# Mutants of an antibody Fv against a DUF192 protein

The target was a DUF192 domain-containing protein from Burkholderiaceae. All structures and binding outcomes here were computed, not measured.

Target sequence: MRFACLKVEGRDAGISVSITQTVRERMRGLLGRDSLPAGEALLLERCGSVHTFGMRFEIDVLFLDRRERVVAIHHDVRKHRVLFNLRAVHTLEMPAGAARARGLAVGDCLVFEAAS

Starting Fv: VH: QVQLQQSGPRLVRPSQTLSLTCAISGDSISSLGRIWSWIRQSPSRGLEWLGRTFYARFWTNYYAVSVKSRITVNPDTSRNQFTLQLNSVTPEDTALYYCARADASDGRGPGFDYWGQGTLVTVSS VL: QSALTQPASVSGSPGQSITISCTGTSSDVGDLDDVSWYQQHPDKAPKVLLYDVSERASGVSSRFSGSKSGNTASLTISGLQAEDQADYHCSSWANDDTWVFGGGTKLTVL

Here is the predicted structure of the unmutated complex.
Amino acid sequence: MRFACLKVEGRDAGISVSITQTVRERMRGLLGRDSLPAGEALLLERCGSVHTFGMRFEIDVLFLDRRERVVAIHHDVRKHRVLFNLRAVHTLEMPAGAARARGLAVGDCLVFEAAS
Amino acid sequence: QVQLQQSGPRLVRPSQTLSLTCAISGDSISSLGRIWSWIRQSPSRGLEWLGRTFYARFWTNYYAVSVKSRITVNPDTSRNQFTLQLNSVTPEDTALYYCARADASDGRGPGFDYWGQGTLVTVSS
Amino acid sequence: QSALTQPASVSGSPGQSITISCTGTSSDVGDLDDVSWYQQHPDKAPKVLLYDVSERASGVSSRFSGSKSGNTASLTISGLQAEDQADYHCSSWANDDTWVFGGGTKLTVL
Repeated sequence: MRFACLKVEGRDAGISVSITQTVRERMRGLLGRDSLPAGEALLLERCGSVHTFGMRFEIDVLFLDRRERVVAIHHDVRKHRVLFNLRAVHTLEMPAGAARARGLAVGDCLVFEAAS
Repeated sequence: QVQLQQSGPRLVRPSQTLSLTCAISGDSISSLGRIWSWIRQSPSRGLEWLGRTFYARFWTNYYAVSVKSRITVNPDTSRNQFTLQLNSVTPEDTALYYCARADASDGRGPGFDYWGQGTLVTVSS
Repeated sequence: QSALTQPASVSGSPGQSITISCTGTSSDVGDLDDVSWYQQHPDKAPKVLLYDVSERASGVSSRFSGSKSGNTASLTISGLQAEDQADYHCSSWANDDTWVFGGGTKLTVL
């Protein structure tokens, strides 16, 4: 896992992002966790699809293009779903409600700055 | 039009492996959001879900607790089919076996919208 | 012993409405948000009627409706017809991520 701070249109979103680096990390995702704390998110690089099978909580899912712009937002995704977007290169998973709480919108430019 | 066509033996001896195949037409086994399951039915247990496979970034498999030590569900993308292997069968495994598709795309919860014709498998000496 | 309990049988007369219940526990099946219902005629594979508690599958008559309250989901068939005579199964994801079926309900149309 790599760690970064999320910036949205140049502003700090107050979110710590874990970024998958290995095939095993991308396969696991959030599986086996009881929750995703407020202020945390998971970025699945080079992933245009997600599923919520084996999940124990709801999430917000944002699909990002190659330039890390938001191309779609799915709020409050329930268990036992599969989501994908043909324009997506990356997927950001957040606690349910976090995308609205941070005012994230389609078209927003996201930046993932390495944690120092 | 989606169709699921089953094949496999109808009589299996105790301790052997039950193997069934489900061939898919009108859909692709690797389509995102498609979940491919085996379900069996007997008078004593009714409908019993056995396990599933599906593709989302990777093939993922999950099995019912009652059979998970003996079962394998395998996709075969080259033949557009999936298989059931149930090892070490006993007469308690005698049942009508179905393959079935569920569609979990579009944010819907899955339901089994297409079923194979069923294969009655008898386990006896 | 299924995690979902259905009555073994129900009956009704043509034109009436009937309801089939499907009851679980929070520890086994949570809130039953993913309940689906299947109709099965003799010697036929099950056919999906509803998913997500109340969403009708394509081509299914509006006479079939679904609801839930607490840990009980219900299938209601209005305007009962002779061809509705069949077995009815509920199913849901269990909390251990397995898929479970109720024991089934035989509907007789008298």

Numbering runs sequentially along each chain. Binder residues are marked VH or VL, and unmarked residues belong to the target.

In the starting design, VH Ile35, VH Phe54 and VL Trp93 surrounded the target's Phe53. CDR-H2 lay against His51 and reached the helix carrying Arg26 and Met27. In CDR-H3, VH Ala104 formed a backbone-to-backbone hydrogen bond with the strand residue Val82. On the same strand, Arg81 formed salt bridges with VL Asp34 and VL Asp52, and His80 hydrogen-bonded to VL Asp97. This design was the first parent.

## 1. VL Asp34 to Thr

The VL Thr34 mutant was predicted to bind far less avidly than the parent. The CDR-L1 aspartate had paired with Arg81, whereas the mutant could not be placed reliably on the target. Removing a negative charge beside that arginine was a plausible cause.

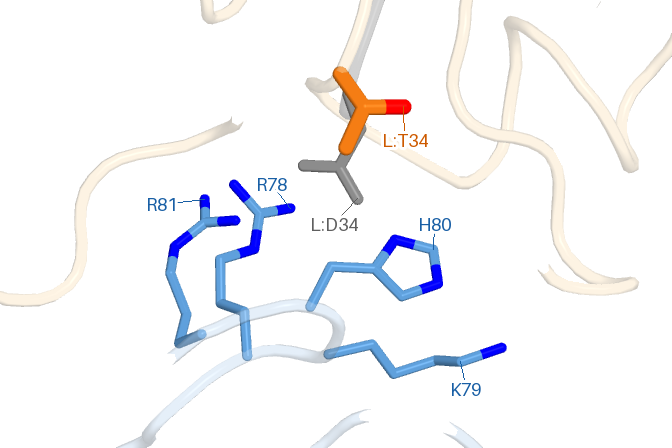
VL Asp34 to Thr, with the old side chain gray, the new one orange, and target Arg78, Lys79, His80 and Arg81 blue. Each close-up shows one of several predicted models, with close polar atoms joined by dashes; the text goes by what most predictions agree on, which may be fewer bonds.

## 2. VH Arg52 to Asp and VH Ser105 to Trp

Against the target, this form performed worse than the parent in the prediction. VH Arg52 in CDR-H2 had only grazed Phe53, and VH Ser105 in CDR-H3 had rested against Phe84. No dependable complex emerged, and the effects of charge reversal and added bulk could not be separated.

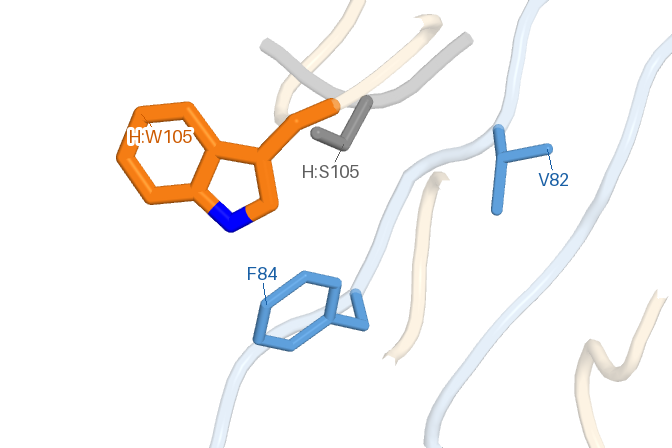
VH Ser105 to Trp beside target Val82 and Phe84.

## 3. VL Asp33 to Pro

With VL Pro33, the complex was expected to be about as stable as before. Proline lay against Arg78 as the aspartate had, suggesting that this CDR-L1 contact did not need a charge. The parent was kept.

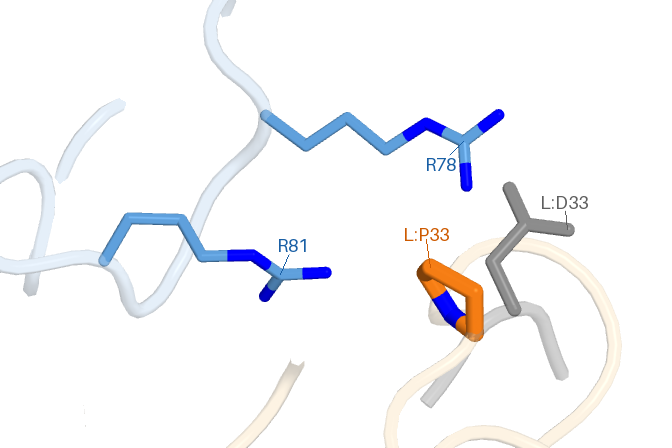
VL Asp33 to Pro near target Arg78 and Arg81.

## 4. VH Ala56 to Leu and VL Asp97 to Glu

This mutant was predicted to bind more strongly and became the parent. In CDR-H2, alanine had touched only His51, while leucine also covered Ser49 and Val50. In CDR-L3, glutamate kept the His80 hydrogen bond, added one to the Gly54 backbone, and packed against both residues. Longer reach may have helped at either site, but neither mutation was tested alone.

Elsewhere, VH Ala104 gained contact with Arg81, and VL Asp34 lost its salt bridge to it. That bridge alone may therefore not explain mutant 1.

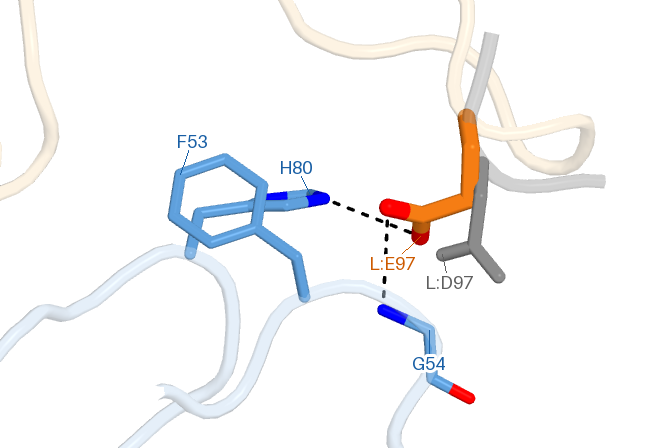
VL Asp97 to Glu with target Phe53, Gly54 and His80.

## 5. VH Arg108 to Lys and VL Glu97 to Arg

Predicted affinity after these mutations was sharply reduced. VH Arg108 in CDR-H3 had bonded to Arg81 through its backbone, and VL Glu97 had held Gly54 and His80. The mutant had no reliable binding position. Reversing the glutamate's charge was the more drastic change chemically, although the lysine could also have contributed.

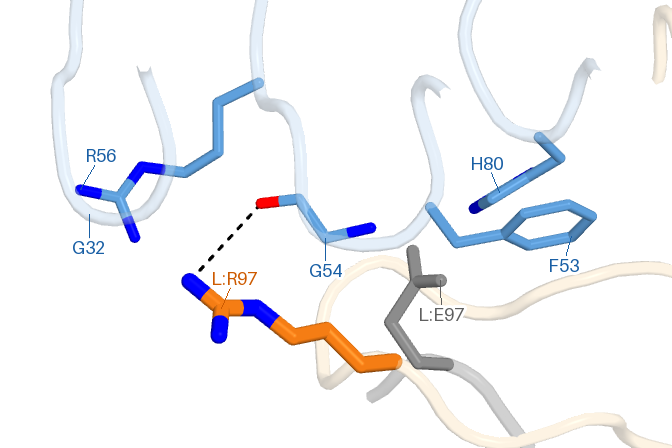
VL Glu97 to Arg among target Gly32, Phe53, Gly54, Arg56 and His80.

## 6. VH Ser105 to Val and VL Glu97 to Asn

In modelled binding, this mutant was severely impaired. In the parent, VH Ser105 only brushed Val82 and Phe84, while VL Glu97 was hydrogen-bonded to Gly54 and His80. The shorter, neutral asparagine may have been unable to replace those bonds, but the new structure was too uncertain to implicate either mutation.

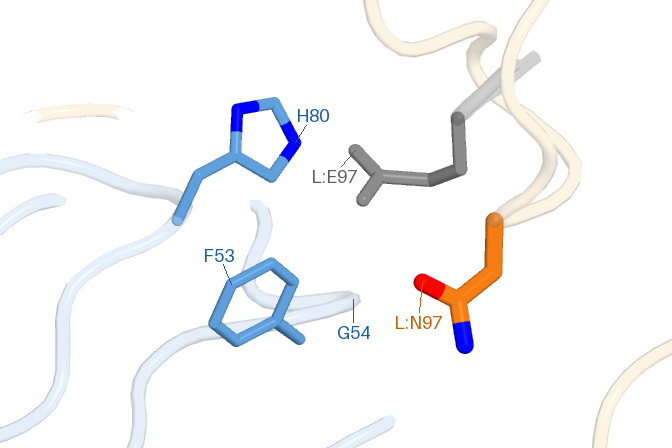
VL Glu97 to Asn near target Phe53, Gly54 and His80.

## 7. VH Phe58 to Ser and VH Pro110 to His

The double mutant was expected to bind less avidly than the parent. In CDR-H2, serine kept little of the phenylalanine's hydrophobic contact with Met27. In CDR-H3, proline had rested on His80, but histidine found no lasting partner. VH Ala104 also lost its packing against Phe53 and Arg81. Together, these losses apparently outweighed a new backbone bond between VH Gly107 and Val82.

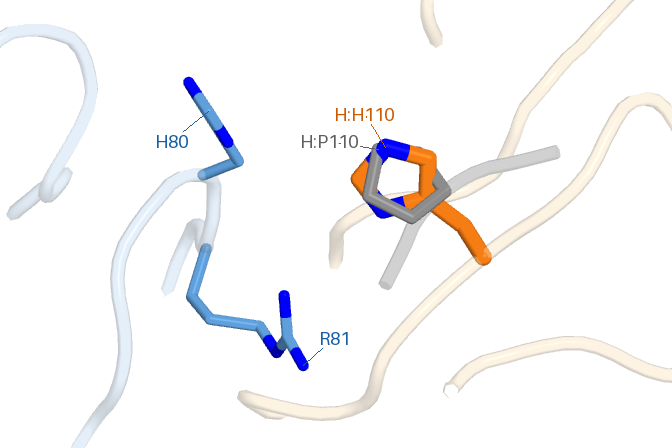
VH Pro110 to His beside target His80 and Arg81.

## 8. VH Phe58 to Ile and VH Ala104 to Gly

This form's computed performance against the target was far worse than the parent's. VH Phe58 had contacted Met27, and VH Ala104 had nestled among Phe53, Arg81 and Val82. No trustworthy arrangement was found for the mutant. Glycine removed a methyl group and may have loosened CDR-H3, but losing the aromatic ring could also have mattered.

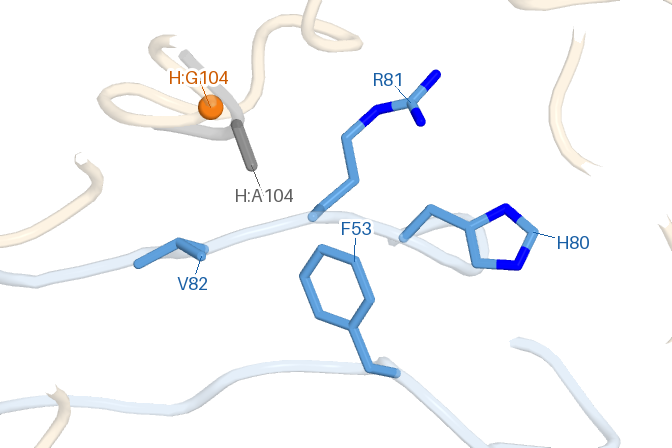
VH Ala104 to Gly with target Phe53, His80, Arg81 and Val82.

## 9. VH Gly109 to Trp

Once the binder acquired VH Trp109, the modelled complex was less stable. Glycine had skimmed Arg81, and the much larger indole made only glancing contact with Phe53, His80 and Arg81. VH Ser105 gained packing against Phe84, but VH Ala104 lost Phe53 and Arg81, and VH Pro110 lost His80. The bulk probably disturbed the seating of CDR-H3.

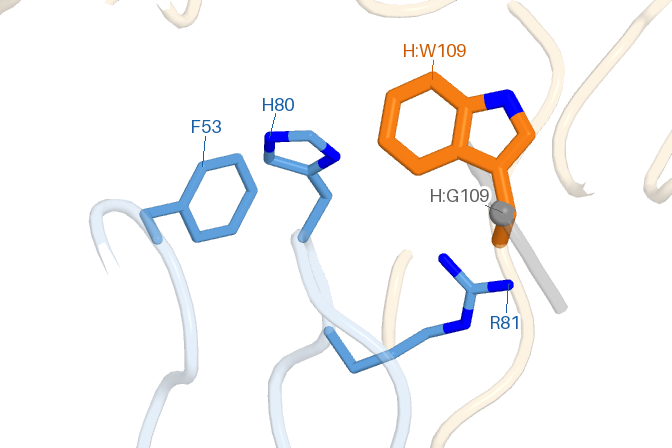
VH Gly109 to Trp near target Phe53, His80 and Arg81.

## 10. VH Arg57 to Leu

The VH Leu57 mutant was predicted to bind about as strongly as the parent, which was retained. The CDR-H2 arginine had touched Cys47 and hydrogen-bonded to the Ser49 backbone. Leucine instead leaned on Met27, while VH Leu56 gained contact with Val82. Hydrophobic packing may have offset the lost bond.

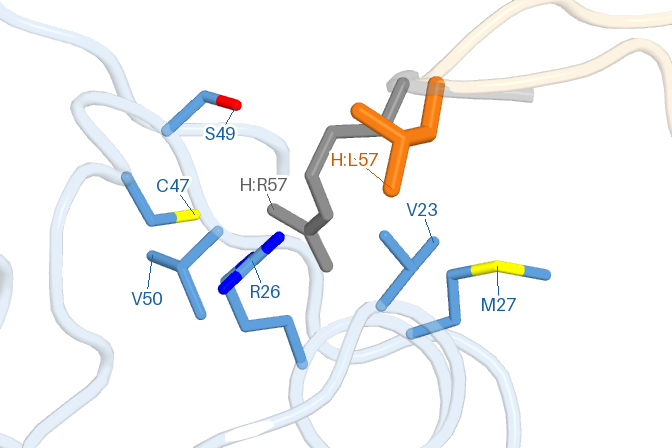
VH Arg57 to Leu among target Val23, Arg26, Met27, Cys47, Ser49 and Val50.

## 11. VH Phe54 to Gln

Computed affinity after this CDR-H2 mutation was improved, and the mutant became the parent. Phenylalanine had contacted His51 and Phe53, whereas glutamine kept only Phe53. VH Leu56 now reached Phe53 and VH Arg57 reached Met27, although VL Glu97 lost its packing against His80. The slimmer, flexible side chain may have let its neighbours settle closer, since its own contacts did not explain the gain.

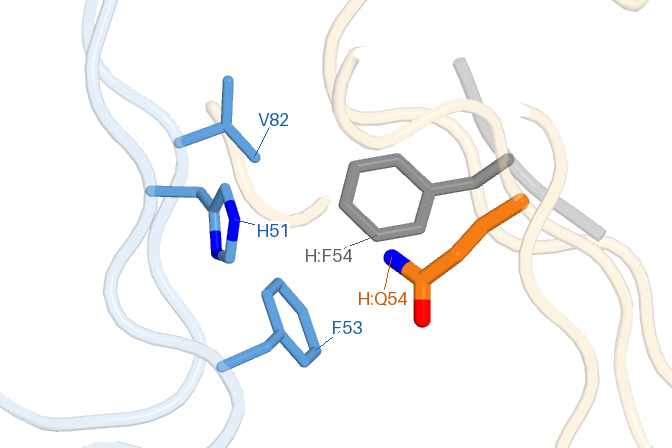
VH Phe54 to Gln beside target His51, Phe53 and Val82.

## 12. VH Ala104 to Asp

Binding of the VH Asp104 mutant was predicted to be greatly impaired. Aspartate kept the Val82 backbone bond and the Phe53 contact but lost alanine's packing against Arg81 and Val82. Despite the nearby arginine, this snug, partly hydrophobic site probably could not repay the cost of stripping water from a carboxylate.

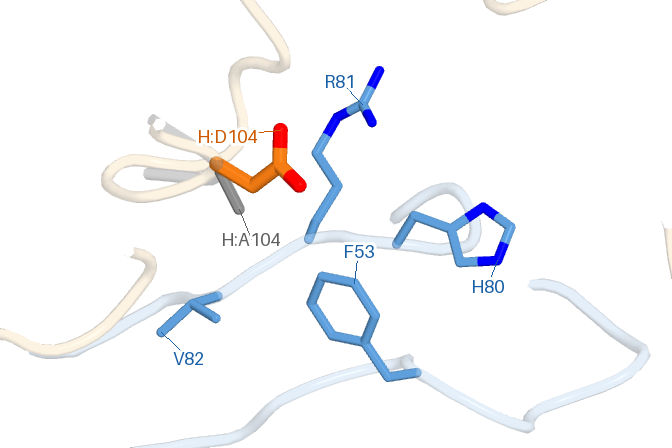
VH Ala104 to Asp with target Phe53, His80, Arg81 and Val82.

## 13. VH Arg57 to Asn and VL Asn95 to Asp

This mutant was expected to bind about as well as the parent and was not carried forward. VH Asn57 kept the Met27 contact without the Ser49 hydrogen bond, again suggesting that the bond was dispensable. At VL position 95 in CDR-L3, neither residue engaged the target consistently.

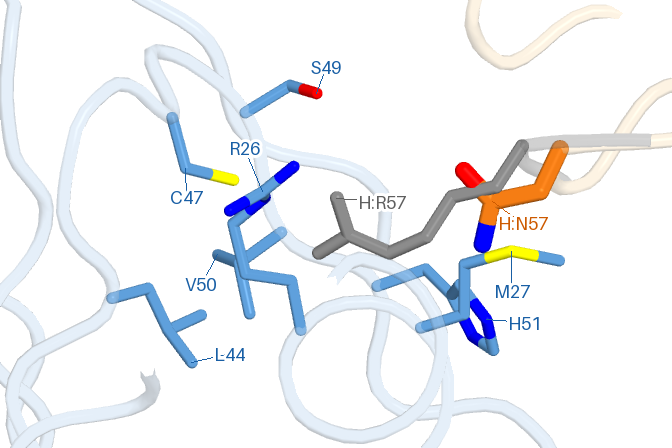
VH Arg57 to Asn near target Arg26, Met27, Cys47 and Ser49.

## 14. VL Trp93 to Gln

Against the target, the VL Gln93 form was predicted to perform far worse than the parent. The CDR-L3 tryptophan had spanned Phe53 and His80, but glutamine touched only His80, and VH Ala104 lost contact with Arg81. New hydrogen bonds joined VH Asp106 to Val82 and VL Asn95 to Lys79, and VL Glu97 met Phe53. These apparently could not replace the broad aromatic surface.

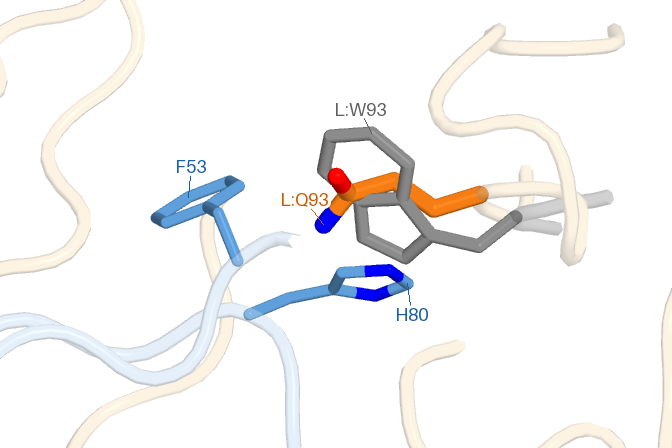
VL Trp93 to Gln beside target Phe53 and His80.

## 15. VH Ala104 to Val and VL Glu97 to Val

With both valines, the computed complex was much less stable than the parent's. VH Val104 kept all of alanine's contacts, while VL Val97, whose side chain cannot hydrogen-bond, lost Gly54 and His80. VH Asp106 gained a backbone bond with Val82, and VL Asp96 a salt bridge with Lys79. The contacts pointed toward loss of the glutamate, but crowding at VH position 104 could not be excluded.

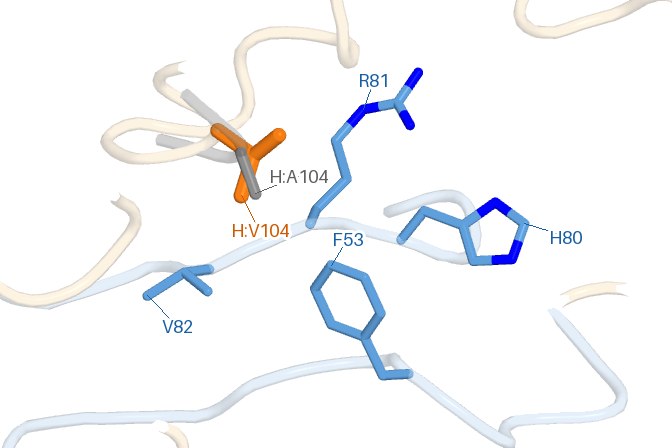
VH Ala104 to Val with target Phe53, His80, Arg81 and Val82.

## Final design

Mutant 11 was the best overall, carrying VH Phe54 to Gln, VH Ala56 to Leu and VL Asp97 to Glu. It was predicted to bind far better than the start, with moderate confidence in the modelled interface.

Final Fv: VH: QVQLQQSGPRLVRPSQTLSLTCAISGDSISSLGRIWSWIRQSPSRGLEWLGRTQYLRFWTNYYAVSVKSRITVNPDTSRNQFTLQLNSVTPEDTALYYCARADASDGRGPGFDYWGQGTLVTVSS VL: QSALTQPASVSGSPGQSITISCTGTSSDVGDLDDVSWYQQHPDKAPKVLLYDVSERASGVSSRFSGSKSGNTASLTISGLQAEDQADYHCSSWANDETWVFGGGTKLTVL

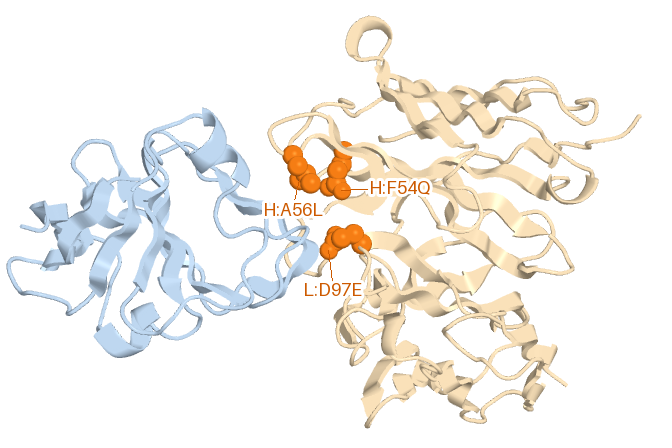
The final complex, with the target pale blue, the binder pale orange, and side chains that differ from the start as orange spheres.

## What this target wants from a binder

The predictions favored an interface centred on Phe53 and the strand from His80 to Val82. Single mutations supported a large aromatic at VL 93, alanine over aspartate at VH 104, glycine over tryptophan at VH 109, aspartate over threonine at VL 34, and glutamine over phenylalanine at VH 54. A hydrophobic leucine at VH 56 and a glutamate at VL 97, reaching Gly54 and His80, were favored as a pair.

VH 57 and VL 33 tolerated the replacements tried. The predictions argued against putting charge or bulk into the close-fitting parts of CDR-H3. Every mutant that replaced VL Glu97 or VH Phe58 also fared worse, though each carried a second mutation.